Minibinder variants against a Planctomycetota BON domain protein

The surface that the binder covered on this BON domain protein from Planctomycetota was formed mainly by two helices. It combined nonpolar side chains with several arginines and a few other polar residues. The target sequence may be a single domain of the protein.

Target sequence: MAQIRANFVRGRKVRSHSSKHSPANPEPLSARVERIIRRFGFEGVHVSSDQSWHVTLTGIVDDVNDRALLVAIARTTPGVTVVRSEITVSKPN

Starting minibinder, 89 residues: PPPSFSEEDLIKVLKEVRKGFKGVRNARSLERAARKTVRFVRRQGIKFSDVVELLENALRPLEDDNDEEMRPLMELLRRIVELLKEAMA

The two are predicted to dock like this:
Amino acid sequence: MAQIRANFVRGRKVRSHSSKHSPANPEPLSARVERIIRRFGFEGVHVSSDQSWHVTLTGIVDDVNDRALLVAIARTTPGVTVVRSEITVSKPN
Amino acid sequence: PPPSFSEEDLIKVLKEVRKGFKGVRNARSLERAARKTVRFVRRQGIKFSDVVELLENALRPLEDDNDEEMRPLMELLRRIVELLKEAMA
Repeated sequence: MAQIRANFVRGRKVRSHSSKHSPANPEPLSARVERIIRRFGFEGVHVSSDQSWHVTLTGIVDDVNDRALLVAIARTTPGVTVVRSEITVSKPN
Repeated sequence: PPPSFSEEDLIKVLKEVRKGFKGVRNARSLERAARKTVRFVRRQGIKFSDVVELLENALRPLEDDNDEEMRPLMELLRRIVELLKEAMA
């Protein structure tokens, strides 16, 4: 039951009209999620991925509400299917 | 031109949610935060249907996780969805 976007690879002509801001190739979901998280100012939080539809959040936040928000941010990013949170709240090193 | 729900719009909405969420302590403050968010979405010219889809995608897996930590945020997001749907009718 697998694959649905195989034909999509062949359709390079989708970007034929003046698309100016484009990273090369589709941006990995983890990079997109991390960029969004940076816009909230969560600089101590990192995003990684083993597979293109999985993301794992790591790092430290000061507030449990922000940990919950970060999970929701990842869940609202299209294409993300699995979110794993390894974020800790306010732990000294 | 089609519905243009940009990444920037997503960030604006979620920042407003974050502001409201920090003040939620009871049903009254939850309602206030939700209504403030809806008003913000309207002022930004962001399509309500796009925000509904966004938030429902976040809510779906949270219902399965039964995570108490996520519950207050889930309730706020659900209320926002309800208010947006009412305004779309």

All structures and outcomes described here came from computed models of the complex, and none was measured.

In the starting design, binder helix 1 lay against target residues Arg35 to Phe42 and reached across to Asn65, Asp66, Leu69 and Ile73. Binder helices 3 and 4 met the target between Arg67 and Thr76. Each mutant carried one replacement made on the running best, initially the starting design, and was compared with it.

L10E put a carboxylate in binder helix 1, where Leu10 had only grazed target Ile36 and Thr76. Predicted affinity following L10E turned out essentially unchanged, and the replacement was not kept. Glu10 found no steady partner and the binder shifted, with Phe21 reaching target Ala68 and Val24 forming a backbone hydrogen bond with target Asn65. These gains may have offset the packing lost by binder Ile11 on target Arg39 and by binder Leu73 on target Ala68.

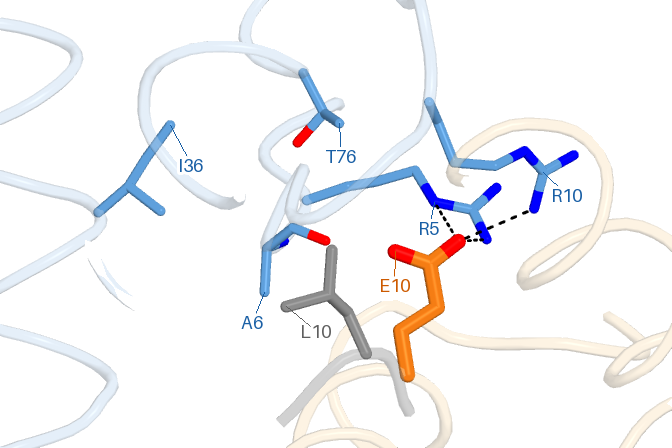
L10E, with the old side chain in gray, the new one in orange and target residues, including Ile36 and Thr76, in blue. In every panel, a dashed line is a polar contact in that particular model; only those that persist from model to model count as bonds in the text.

K22E reversed the charge of binder Lys22, a helix 1 residue in faint contact with target Asp63 and Asp66. The computed call on K22E was worse, so lysine stayed. Glu22 had no lasting contact with the target. A positive charge near these aspartates was probably useful even at a distance, whereas a negative one would be repelled.

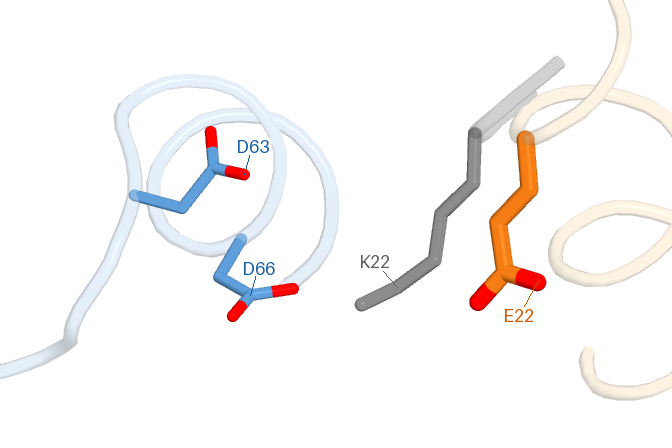
K22E beside target Asp63 and Asp66.

E7D shortened binder Glu7 in helix 1, which formed a salt bridge with target Arg35 and rested against Ile36. With E7D, modelled binding came out about equal to the running best, and glutamate was retained. Asp7 paired with target Arg32 and Arg35 but no longer leaned on Ile36, while binder Arg18 gained contact with target Phe40. The long, flexible target arginines could apparently accommodate an acid of either length.

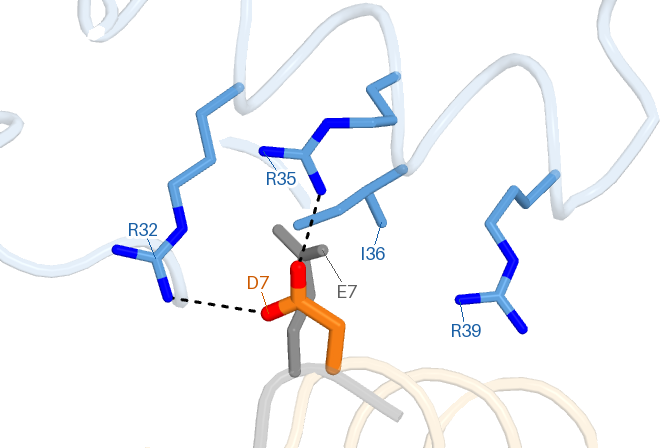
E7D with target Arg32, Arg35, Ile36 and Arg39.

F21A removed the ring of binder Phe21, which lay against target Asn65 from helix 1. The binder with F21A was predicted to be a weaker hit than the running best and was set aside. It could not be placed reliably on the target, so its contacts were unknown. A methyl group may have been too small to support this part of the interface or the binder's own packing.

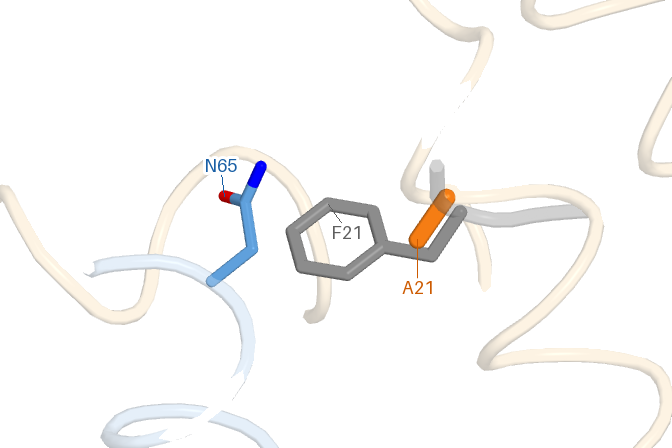
F21A next to target Asn65.

L73F placed an aromatic ring in binder helix 4, where Leu73 had touched target Ala68. Predicted affinity following L73F turned out much higher, and this mutant became the running best. Phe73 covered both Ala68 and Leu69 of the target. Elsewhere, binder Glu8 gained a salt bridge to target Arg39, and binder Leu10 and Ala58 settled against target Thr76 and Ala72, respectively, although binder Met70 lost target Val71. The small alanine at target position 68 likely left room for a larger nonpolar group, and filling that room may have seated the whole binder better.

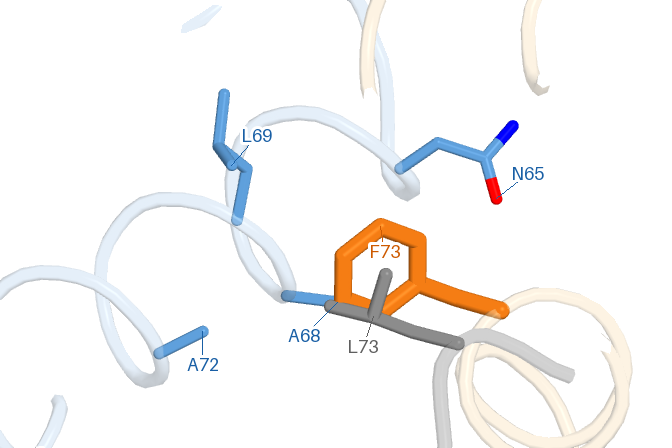
L73F with target Asn65, Ala68, Leu69 and Ala72.

I11Y introduced a phenol ring at binder Ile11, which sat in helix 1 against target Ile36, Arg39 and Phe40. The prediction for I11Y was worse binding, and the replacement was dropped. Tyr11 still touched Arg39 and Phe40 but not Ile36. Binder Glu7 lost the salt bridge it made to target Arg32 in the running best, and binder Lys15 lost its hydrogen bond to the backbone of target Arg39. Although binder Arg18 and Met70 gained packing on target Phe40 and Val64, the ring's shape probably kept helix 1 from sitting as well as before.

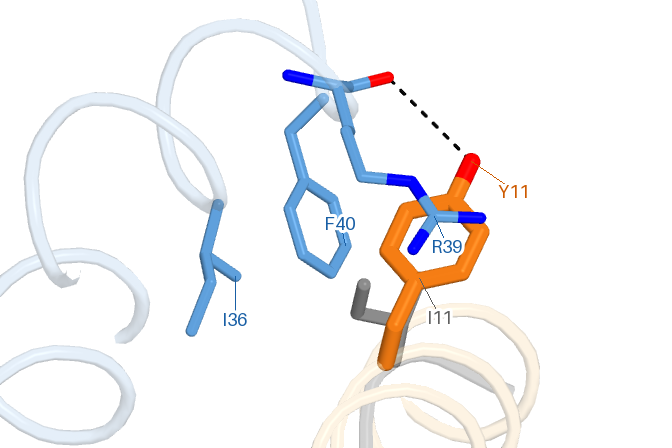
I11Y among target Ile36, Arg39 and Phe40.

P61G took the proline out of binder helix 3, where it had rested on target Val71 and Arg75. With P61G, computed binding came out stronger than for the running best, and the replacement was carried forward alongside L73F. Gly61 only brushed the same residues, so the contacts did not explain the gain. Proline restricts the backbone and lacks the amide hydrogen that a helix normally uses, and removing it may have let helix 3 relax.

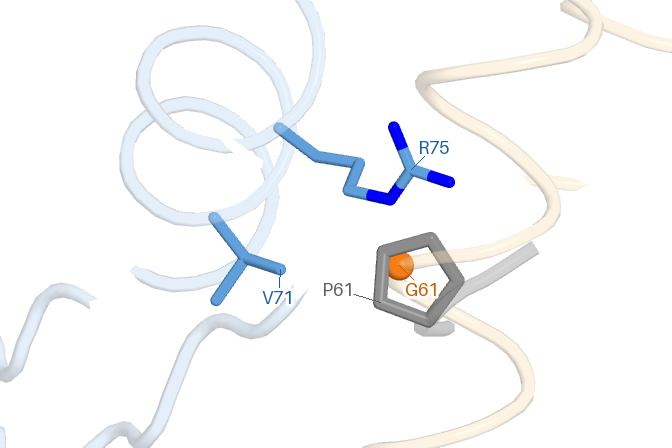
P61G opposite target Val71 and Arg75.

E7G removed the side chain of binder Glu7, which at this stage paired with target Arg32 and Arg35 and touched Ile36. The binder with E7G was modelled as a far weaker hit than the running best and was discarded. No dependable binding geometry emerged. Since aspartate had been tolerated here, the loss of negative charge was a likely cause, perhaps compounded by glycine's tendency to loosen a helix.

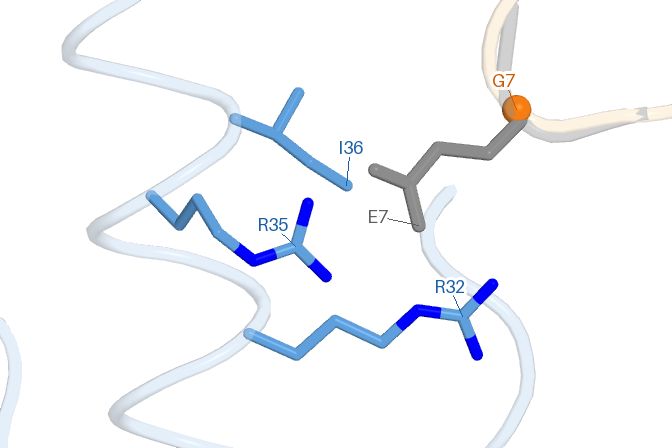
E7G laid onto the earlier design's pose, with target Arg32, Arg35 and Ile36.

N57E added a charge to binder helix 3, where Asn57 was just within reach of target Arg75 and Thr76. Expected affinity following N57E turned out about the same, leaving the running best in place. Glu57 did form a salt bridge with target Arg75. Ion pairs at a protein surface often gain little over contact with water, which may be why this one made no clear difference.

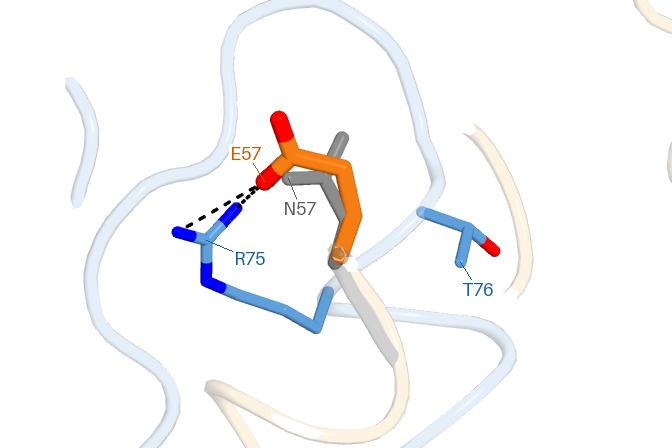
N57E near target Arg75 and Thr76.

E8N exchanged binder Glu8, the helix 1 salt-bridge partner of target Arg39, for a neutral amide. For E8N, the computed call was no real difference, and Glu8 stayed. Asn8 kept only a marginal contact with Arg39. That salt bridge therefore seemed dispensable, unlike the acidic side chain at neighbouring binder position 7.

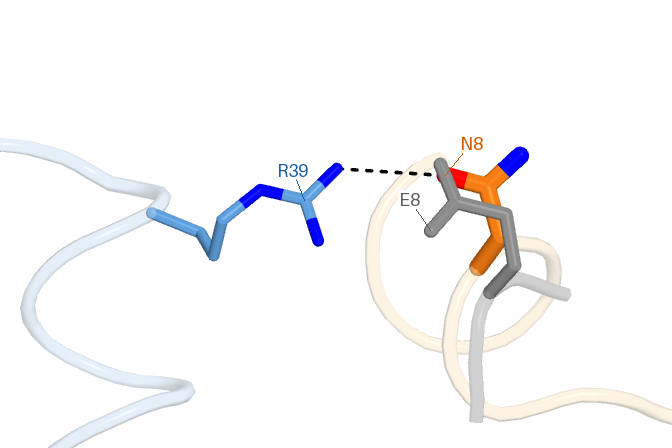
E8N beside target Arg39.

I11L changed the branching, but not the size, of binder Ile11, which still lay against target Ile36, Arg39 and Phe40. With I11L, predicted binding came out far weaker than for the running best, so isoleucine remained. Leu11 touched the same target residues. Binder Glu7 lost its salt bridge to target Arg32, while binder Lys15 was no longer close to the like charge of target Arg39. These changes hardly accounted for so large a drop. Taken with I11Y, the result suggested that the site depended on the particular shape of isoleucine, which branches next to the backbone.

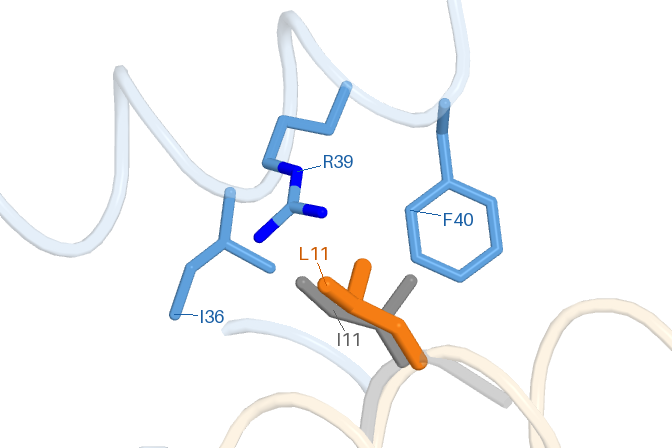
I11L among target Ile36, Arg39 and Phe40.

F21M put a flexible thioether chain in place of the binder's Phe21 ring, which rested on target Asn65. The binder with F21M was predicted to be a stronger hit than the running best and took its place, retaining L73F and P61G. Met21 only skimmed Asn65, but binder Phe73 now lay against that target residue. Methionine may have made room for Phe73 while preserving nonpolar bulk that alanine had not supplied.

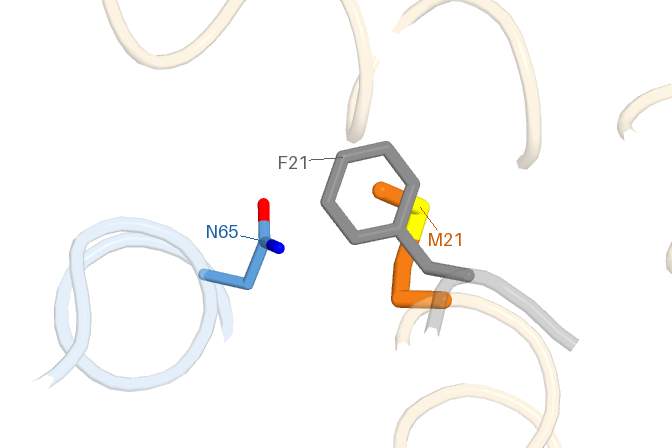
F21M next to target Asn65.

M70F brought another ring into binder helix 4, where Met70 contacted target Val64, Arg67 and Ala68. Modelled affinity following M70F turned out largely unchanged, and methionine was kept. Phe70 held on to Arg67 and Ala68 and traded Val64 for Val71. Binder Asp65 lost its salt bridge to target Arg67, and binder Phe73 drew away from target Asn65. The added bulk appeared to redistribute contacts without improving the overall fit.

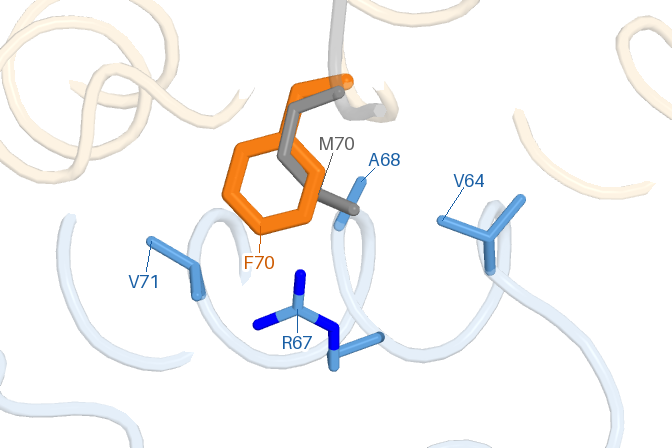
M70F with target Val64, Arg67, Ala68 and Val71.

D65I substituted a nonpolar side chain for binder Asp65 in helix 3, which was paired with target Arg67. The call on D65I was no appreciable difference in predicted binding, and it was not adopted. Ile65 leaned on target Val71, binder Glu69 took over the salt bridge to target Arg67, and binder Phe73 exchanged target Asn65 for Ala72. Having another acid nearby probably cushioned the loss of the aspartate.

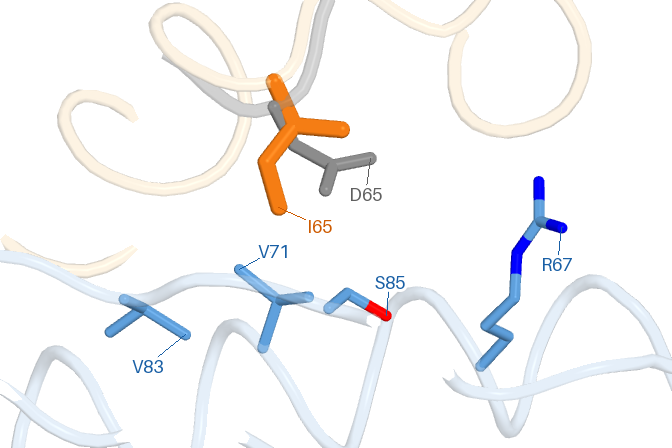
D65I with target Arg67, Val71, Val83 and Ser85.

L54Y enlarged binder Leu54, a helix 3 residue set against target Thr76. With L54Y, computed binding came out much weaker than for the running best, and leucine was retained. Tyr54 touched Thr76 and hydrogen-bonded to it, and new contacts appeared elsewhere, including a salt bridge from binder Asp64 to target Arg75. However, binder Leu10, Ile11 and Ala58 came away from target Thr76, Ile36 and Ala72, respectively. The ring likely acted as a wedge, disturbing packing that was worth more than the new contacts.

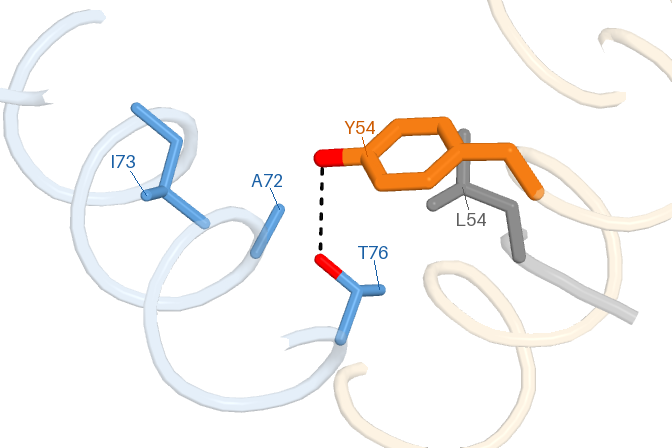
L54Y facing target Ala72, Ile73 and Thr76.

L14H placed a polar ring in binder helix 1, where Leu14 lay on target Phe40 and Ile73. The binder with L14H was predicted to be a hit comparable to the running best, which stayed as it was. His14 kept those contacts, reached target Leu69 and Ala72, and hydrogen-bonded to target Thr76. The cost of burying a polar group among nonpolar ones may have cancelled the benefit of its wider reach.

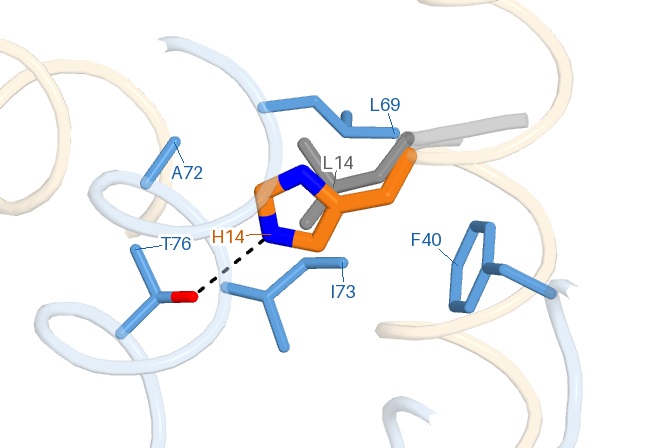
L14H with target Phe40, Leu69, Ala72, Ile73 and Thr76.

The best design overall carried L73F, P61G and F21M. Its predicted binding was far better than that of the starting design, and its interface was modelled with confidence.

Final sequence: PPPSFSEEDLIKVLKEVRKGMKGVRNARSLERAARKTVRFVRRQGIKFSDVVELLENALRGLEDDNDEEMRPFMELLRRIVELLKEAMA

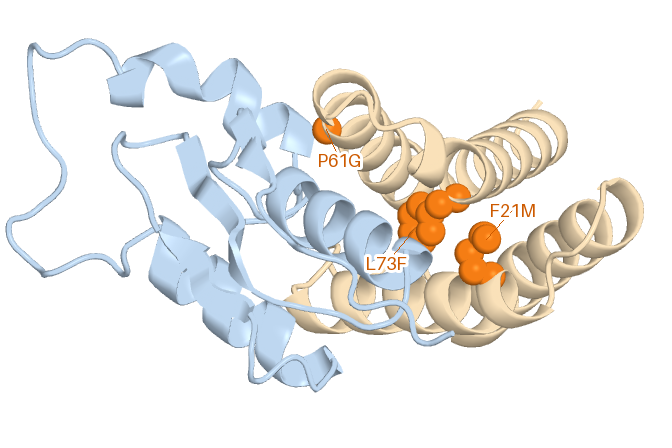
The whole final complex, with the target in pale blue, the binder in pale orange and the replacements F21M, P61G and L73F as orange spheres.

Taken together, the predictions favored a binder that covered the target's nonpolar surface with closely fitted side chains. On the binder, this meant isoleucine at position 11 against target Ile36, Arg39 and Phe40, phenylalanine at 73 over target Ala68 and Leu69, and leucine at 54 against target Thr76. Methionine did better than phenylalanine at binder position 21, glycine did better than proline at 61, and position 14 accepted leucine or histidine. The charges that appeared to matter were an acid at binder position 7, facing target Arg32 and Arg35, and lysine at 22, near target Asp63 and Asp66. Adding or removing a salt bridge at binder positions 8, 57 or 65 changed little.

The predictions argued against cutting binder position 7 back to glycine or 21 to alanine, reversing the charge at 22, putting tyrosine at 11 or 54, and even the seemingly conservative exchange of isoleucine for leucine at 11.